# Fitting a nanobody to the loops of an MmcQ-like protein

How does a binder cover greasy side chains while satisfying the charges beside them? That is the problem at this site on a bacterial MmcQ-like protein. Its loops present phenylalanine and methionines among acidic and basic residues, and burying a charge without a partner is costly.

Target sequence: MTKRQLINYCLEHYDCILDYPFDEVTAVMKLTANQKMFALIAERNESVYINLKCNPDEALILRDQFGCITEGYHMNKKHWNTVIQDGDVPFELVQTMMDNSYDLVKPKMKK

Starting binder, a 119-residue nanobody: QVQLVESGGGLVQAGGSLRLSCAASGIIDSILAMGWYRQAPGKERELVAGIIYLGDYTYYADSVKGRFTISRDNAKNTVYLQMNSLKPEDTAVYYCAALVADEDIKQYWGQGTQVTVSS

In silico complex, binder last:
Amino acid sequence: MTKRQLINYCLEHYDCILDYPFDEVTAVMKLTANQKMFALIAERNESVYINLKCNPDEALILRDQFGCITEGYHMNKKHWNTVIQDGDVPFELVQTMMDNSYDLVKPKMKK
Amino acid sequence: QVQLVESGGGLVQAGGSLRLSCAASGIIDSILAMGWYRQAPGKERELVAGIIYLGDYTYYADSVKGRFTISRDNAKNTVYLQMNSLKPEDTAVYYCAALVADEDIKQYWGQGTQVTVSS
């Protein structure tokens, strides 16, 4: 997927806003409810990257299974994965990872 | 937690120069980006310059292009804003900002440093 396609997918499927806090090209997807970021989308050397929050145990499994999924660069490596969109990662997996990131970041309901 | 400490503001004549510094401490391995915002009285805070650590990518607002230069010292997690050819319109409080991706991704702010450019 392109950067624009990833941004549009997030805006259509999640209650979030788009922000560019430090340049005109590094997109941050923030939840409207709490202003927390669940996705950072960037393009480097014609490659599109999406950074997503992940459960630490699941993050290790995904990195072992897919070469295009790595530790978050300049991010807490337990909680954040980087997904290279020029890899062979199935789009359905990327959708699942975006869903999981959103769920991990959204406000938690307590009894 | 990340702490941002700014320095280098002050009073300067139009056409002069200042160099702002912002030193980051704390969880510095999780800093994605740093930059400078400014806010003049009665105006909204605006992004002036930014640096994305992934790819060493820099950004400048149109109003400061060619006059301001952002740079970083990788060894110290410090960013600098070299401000040349200063104009009275540059008068503002300048804030350092950092985007930090620890368990959550948060934007952190420094305390601000006043820059005043006199005619």

All structures and effects on binding here come from computation, not experiment. Numbering runs sequentially along each chain and follows no antibody scheme.

In the starting model, target Phe22 is surrounded by the binder's Ala33, Leu47, Ile52, Ala97, Leu99 and Gln107. The binder's CDR2 loop meets target Asp23, Glu24 and Val25, while CDR1 and CDR3 flank target Met75. Each mutant is made from, and compared with, the best design so far, called the template.

## 1. Position 104 in CDR3

The mutant has glutamate in place of Asp104. Predicted verdict: an equivalent binder. Aspartate forms salt bridges with target Lys36 and Lys53. Glutamate, one carbon longer, keeps the Lys36 pairing but gives up Lys53, so the full arrangement appears dispensable. The template keeps Asp104.

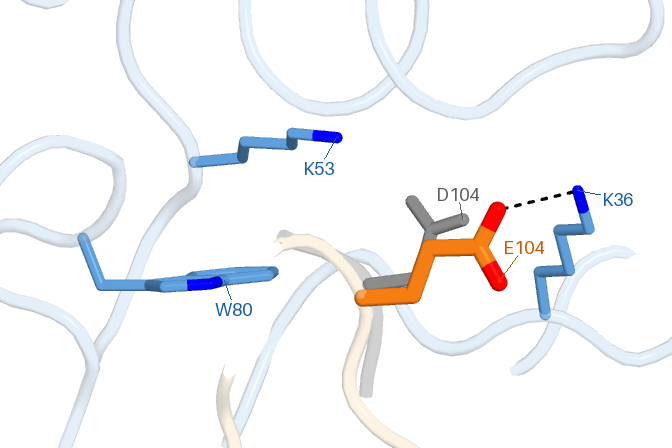
Glutamate in place of Asp104 near target Lys36, Lys53 and Trp80, with the old side chain gray, the new one orange and the target blue. The close-ups each come from a single predicted structure, whose polar contacts are dashed; the text follows the consensus of the predictions, so the two can differ.

## 2. Positions 50 and 59 in CDR2

With valine in place of Gly50 and histidine in place of Tyr59, the mutant is predicted to perform far worse than the template. Gly50 only grazes target Phe22, while Tyr59 lies against target Asp23 and Glu24. The mutant yields no reliable bound structure, and we cannot divide the blame between the mutations. Neither is kept.

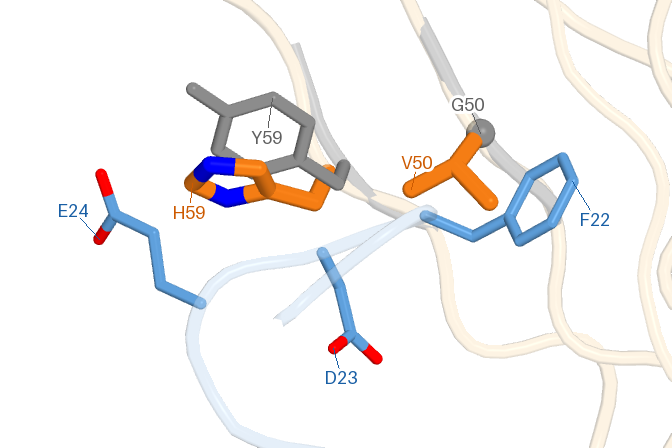
Valine at 50 and histidine at 59, laid onto the template's pose near target Phe22, Asp23 and Glu24.

## 3. Position 50 in CDR2

Benchmarked against the template, asparagine in place of Gly50 ranks far lower for predicted binding. No dependable pose emerges. Glycine has no side chain, so its faint contact with target Phe22 may mark space that the ring needs left open. Gly50 stays.

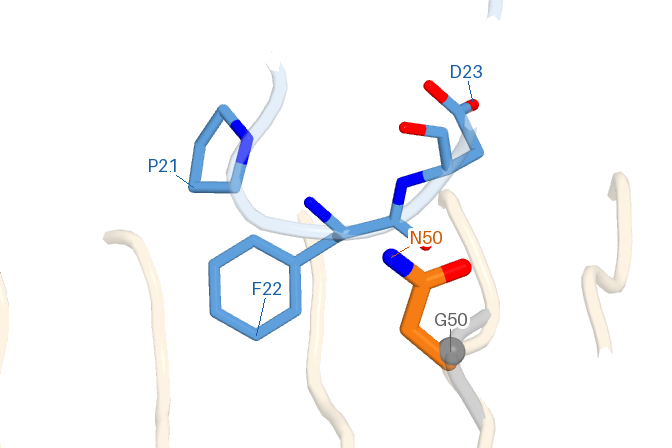
Asparagine in place of Gly50, laid onto the template's pose near target Pro21, Phe22 and Asp23.

## 4. Position 35 in CDR1

The mutant with arginine in place of Gly35 behaves, in the model, as a severely compromised binder and is dropped. This glycine also just brushes target Phe22. Without a trustworthy structure we can only infer the cause: a long, charged side chain probably crowds a nonpolar pocket.

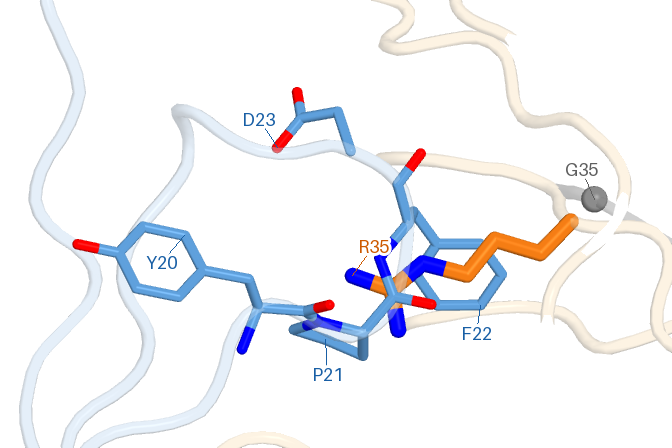
Arginine in place of Gly35, laid onto the template's pose near target Tyr20, Pro21, Phe22 and Asp23.

## 5. Position 35 in CDR1

Next comes lysine in place of Gly35. Predicted verdict: a greatly impaired binder, again with no credible pose. Lysine is slimmer than arginine, but both bring length and positive charge toward target Phe22, so we cannot separate the two effects. Gly35 stays.

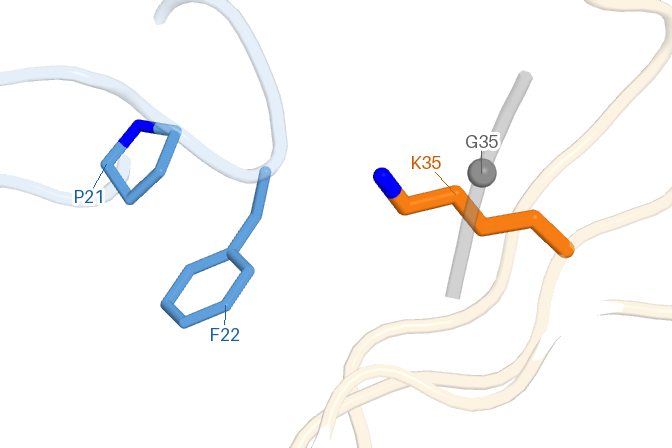
Lysine in place of Gly35, with target Pro21 and Phe22.

## 6. Position 33 in CDR1

With glycine in place of Ala33, the mutant is expected to perform worse than the template. Alanine's methyl group rests on target Phe22, which glycine hardly reaches. Binder Gln107 also leaves that ring, and binder Ile52 leaves target Asp23. The methyl probably helps seat the ring, and it is retained.

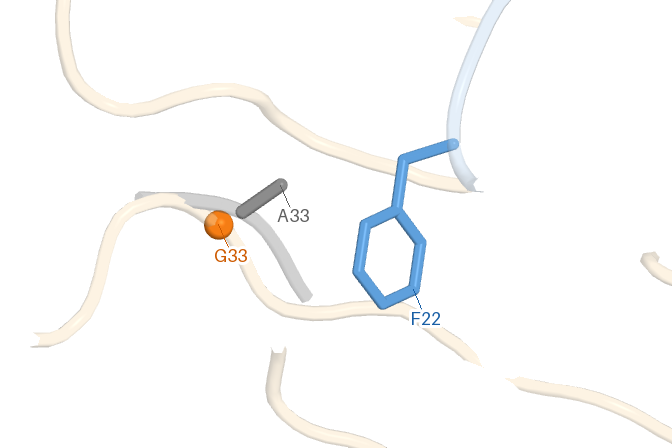
Glycine in place of Ala33, with target Phe22.

## 7. Position 59 in CDR2

Leucine in place of Tyr59 ranks far below the template for computed binding, with no reliable pose. Tyrosine offers target Asp23 and Glu24 a flat ring tipped with a hydroxyl. Leucine is branched and wholly nonpolar, plausibly a poor neighbor for these acids. Tyr59 stays.

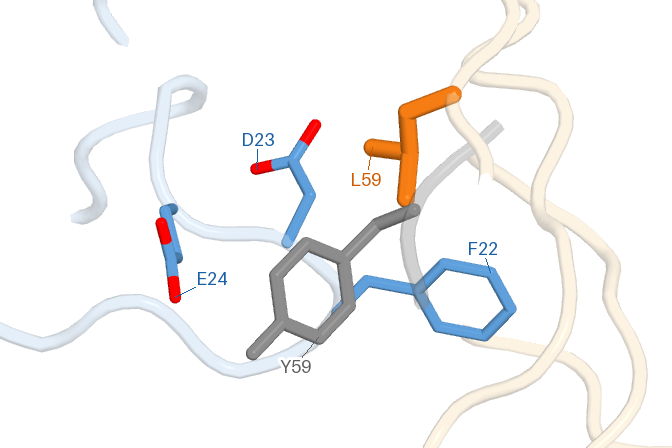
Leucine in place of Tyr59, with target Phe22, Asp23 and Glu24.

## 8. Positions 32 and 107 in CDR1 and CDR3

The mutant with asparagine in place of Leu32 and tryptophan in place of Gln107 is modelled as a much poorer binder. In the template, Leu32 touches target His74 and Met75, and Gln107 touches target Phe22. The mutant has no convincing pose. Added polarity at 32 or added bulk at 107 could be responsible, and neither mutation is kept.

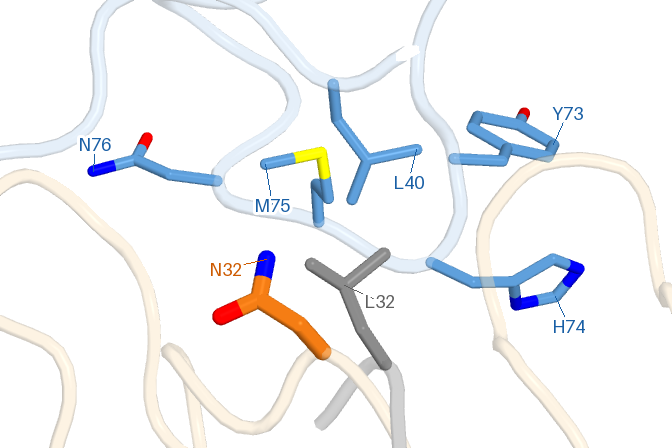
Asparagine in place of Leu32, with target Leu40, Tyr73, His74, Met75 and Asn76.

## 9. Position 50 in CDR2

This mutant has isoleucine in place of Gly50. Predicted verdict: a greatly impaired binder, with no dependable pose. A hydrocarbon ought to suit target Phe22 chemically, yet it fares as badly as polar asparagine. That points to lack of room, and Gly50 stays.

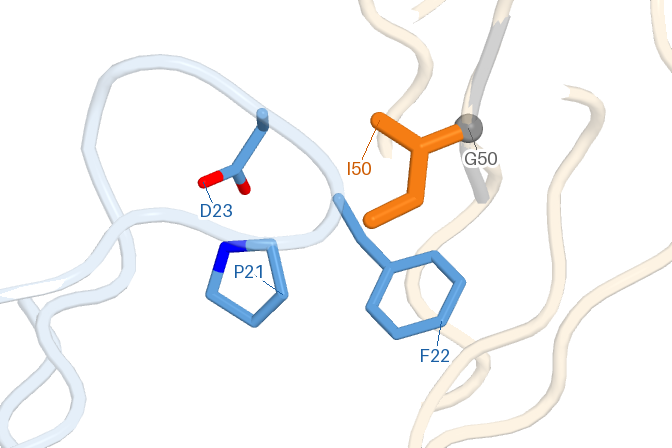
Isoleucine in place of Gly50, laid onto the template's pose near target Pro21, Phe22 and Asp23.

## 10. Position 32 in CDR1

With valine in place of Leu32, the mutant is predicted to perform far better than the template. Valine keeps the contact with target Met75 but drops His74, and binder Ile105 slips off Met75. These losses do not explain the gain. Perhaps a shorter side chain that is still nonpolar lets the surfaces settle together more easily. This mutant becomes the template.

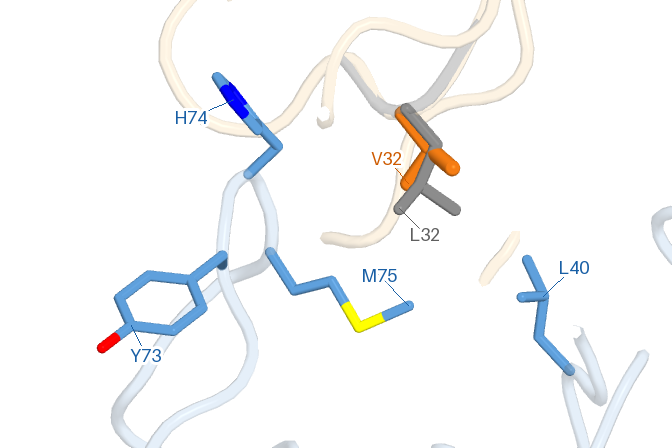
Valine in place of Leu32, with target Leu40, Tyr73, His74 and Met75.

## 11. Position 30 in CDR1

Benchmarked against the new template, tyrosine in place of Ser30 ranks about equally for predicted binding. Serine touches target Met75 and hydrogen-bonds to the backbone of target Asn76. Tyrosine lies against both residues without that bond, so extra packing may offset the lost polar contact. Ser30 stays.

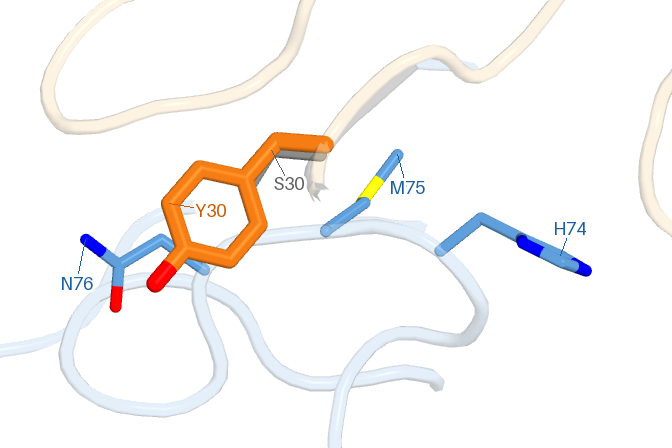
Tyrosine in place of Ser30, with target His74, Met75 and Asn76.

## 12. Position 59 in CDR2

The mutant with valine in place of Tyr59 behaves computationally as a severely compromised binder. In this template, tyrosine covers target Asp23 and Glu24 and hydrogen-bonds to the latter; valine reaches only Asp23. Elsewhere, binder Ala97 and Gln107 lose target Phe22, while binder Tyr37 gains it. Together with leucine, this suggests that the position needs tyrosine's reach and polar tip. Tyr59 stays.

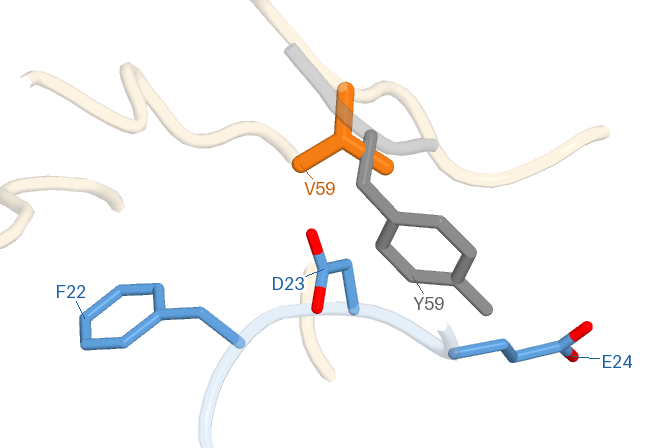
Valine in place of Tyr59, with target Phe22, Asp23 and Glu24.

## 13. Position 57 in CDR2

Here we have arginine in place of Tyr57. Predicted verdict: an improved binder. Tyrosine simply rests against target Asp23 and Val25. Arginine preserves the Val25 contact and forms a salt bridge with Asp23, the likely source of the gain. Binder Val32 also moves from target Met75 to Leu40, and binder Ile105 regains Met75. Arg57 joins Val32 in the template.

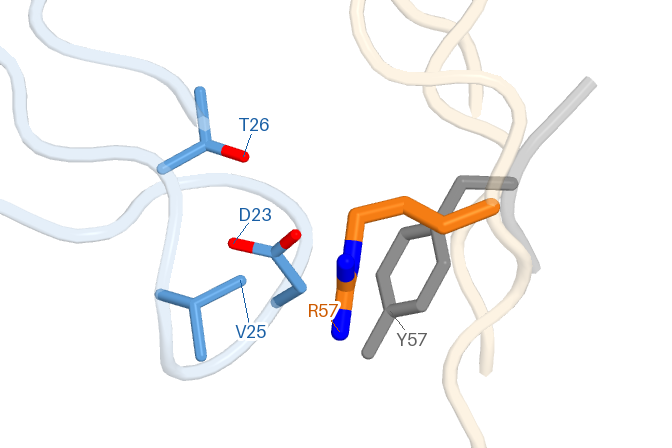
Arginine in place of Tyr57, with target Asp23, Val25 and Thr26.

## 14. Position 50 in CDR2

With tyrosine in place of Gly50, the mutant is expected to perform far worse than the template. The new ring finds no lasting contact with the target, and the binder shifts. Its Ala33 loses target Phe22, which now meets binder Val32 and Leu54, and its Tyr37 loses a hydrogen bond to the backbone of target Pro21. As with the other replacements, bulk here seems to obstruct the pocket. Gly50 stays.

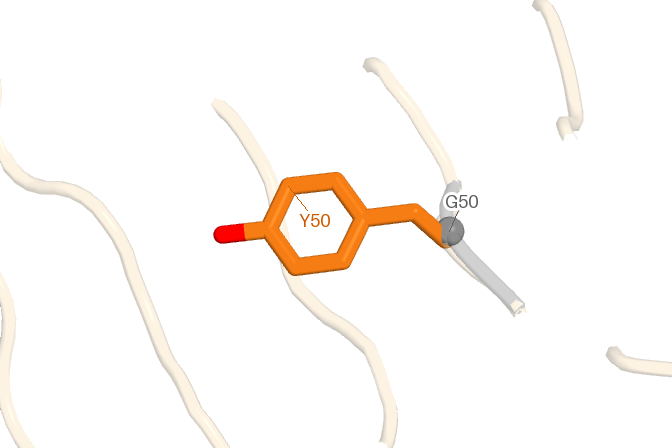
Tyrosine in place of Gly50, with the old binder laid onto the new pose and no target residue near enough to draw.

## 15. Position 105 in CDR3

Valine in place of Ile105 ranks below the template for computed binding. Isoleucine spans target Met37, Met75 and Trp80. Valine, one carbon smaller, misses Met75, and binder Leu99 loses target Met37. Although binder Val32 returns to Met75, this nonpolar patch appears underfilled. Ile105 stays.

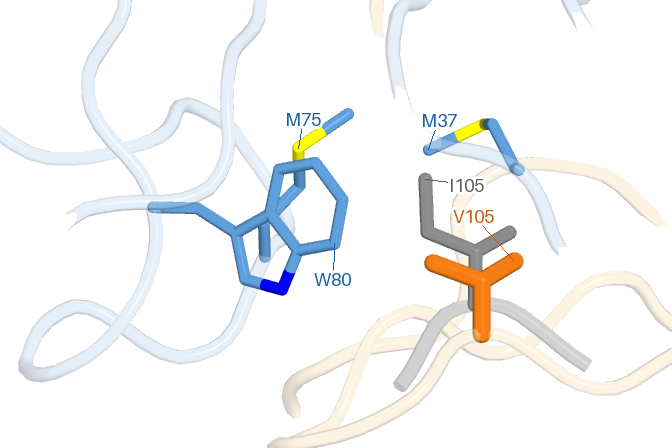
Valine in place of Ile105, with target Met37, Met75 and Trp80.

## 16. Position 99 in CDR3

The mutant with lysine in place of Leu99 is modelled as a much poorer binder. Leucine bridges target Phe22 and Met37. Lysine still touches Phe22 and hydrogen-bonds to the backbone of target Pro21, but abandons Met37. The pose shifts, parting binder Ala33 from Phe22 and breaking binder Tyr37's bond to Pro21. A charge seems ill suited to this greasy spot, so Leu99 stays.

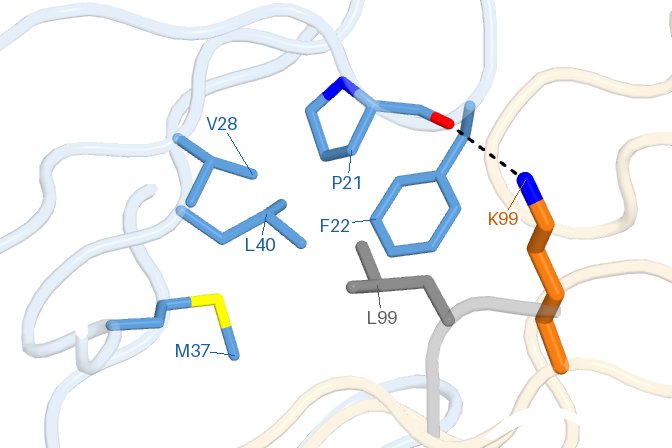
Lysine in place of Leu99, with target Pro21, Phe22, Val28, Met37 and Leu40.

## 17. Position 101 in CDR3

This mutant has glycine in place of Ala101. Predicted verdict: an impaired binder. The backbone hydrogen bond with target Asn76 survives, but the methyl contact with target Met75 disappears. Glycine may also loosen the loop, and new contacts elsewhere, such as binder Arg57 bonding to target Thr26, do not make up the difference. Ala101 stays.

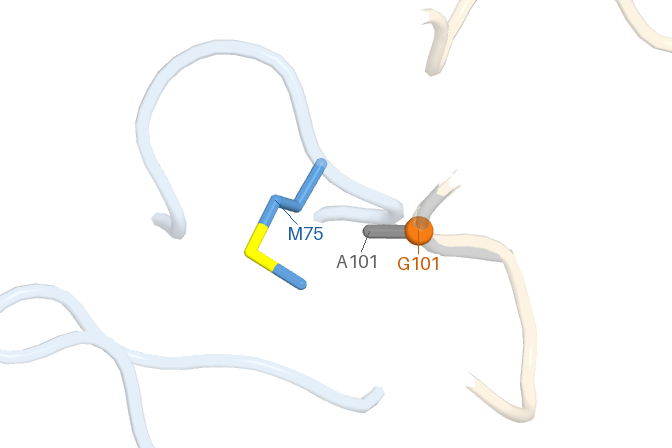
Glycine in place of Ala101, with target Met75.

## 18. Positions 54 and 55 in CDR2

With valine in place of Leu54 and alanine in place of Gly55, the mutant is predicted to perform better than the template. Valine retains contact with target Leu40 and a backbone hydrogen bond to target Arg44, while releasing Ala42 and His74. Alanine lightly brushes target Thr26 and Ala42, besides the Glu43 and Arg44 that glycine grazed. Binder Asp56 now lies against target Tyr73 and hydrogen-bonds to it, and binder Ile52 reaches Thr26. The loop may be seated better, but neither mutation can be credited alone. Both are kept.

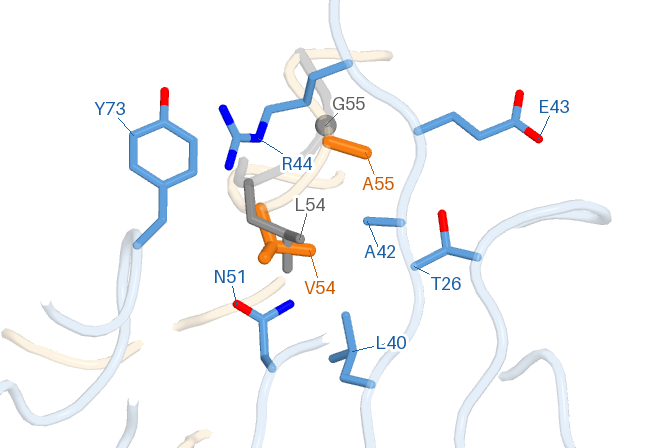
Valine at 54 and alanine at 55, with target Thr26, Leu40, Ala42, Glu43, Arg44, Asn51 and Tyr73.

## What this target asks of a binder

The best design carries Val32, Val54, Ala55 and Arg57. Its predicted binding is far better than that of the starting nanobody, and its interface is modelled with confidence.

Final sequence: QVQLVESGGGLVQAGGSLRLSCAASGIIDSIVAMGWYRQAPGKERELVAGIIYVADRTYYADSVKGRFTISRDNAKNTVYLQMNSLKPEDTAVYYCAALVADEDIKQYWGQGTQVTVSS

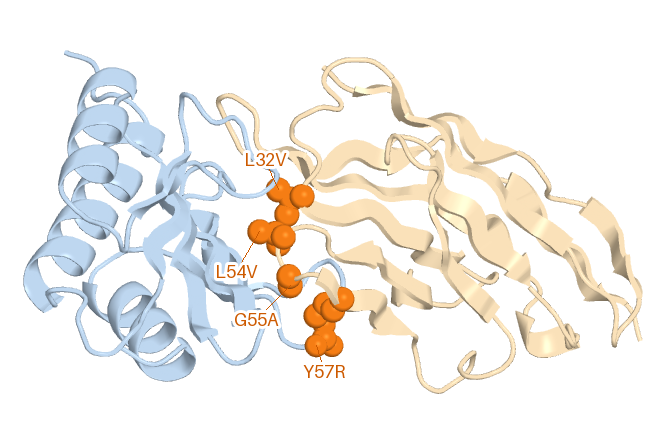
The final complex, with the target pale blue, the binder pale orange and the side chains that differ from the start as orange spheres.

The predictions favor a close-fitting, largely nonpolar pocket for target Phe22, with Gly35 and Gly50 leaving room and Ala33 and Leu99 lining it. Around target Met37, Met75 and Trp80, they favor the hydrocarbon of binder Ala101 and Ile105. Valine is preferred to leucine at binder position 32, although it makes no steady target contact in the final model.

At the target's acidic loop, the favored partners are binder Arg57 for Asp23 and Tyr59 for Glu24. Binder Val54 and Ala55 are supported only as a pair. Position 104 accepts either acid beside the target's lysines, and position 30 accepts serine or tyrosine.

The predictions argue against filling either pocket glycine, placing a positive charge at 99, swapping Tyr59 for an aliphatic residue, or trimming the side chains at 33, 101 and 105.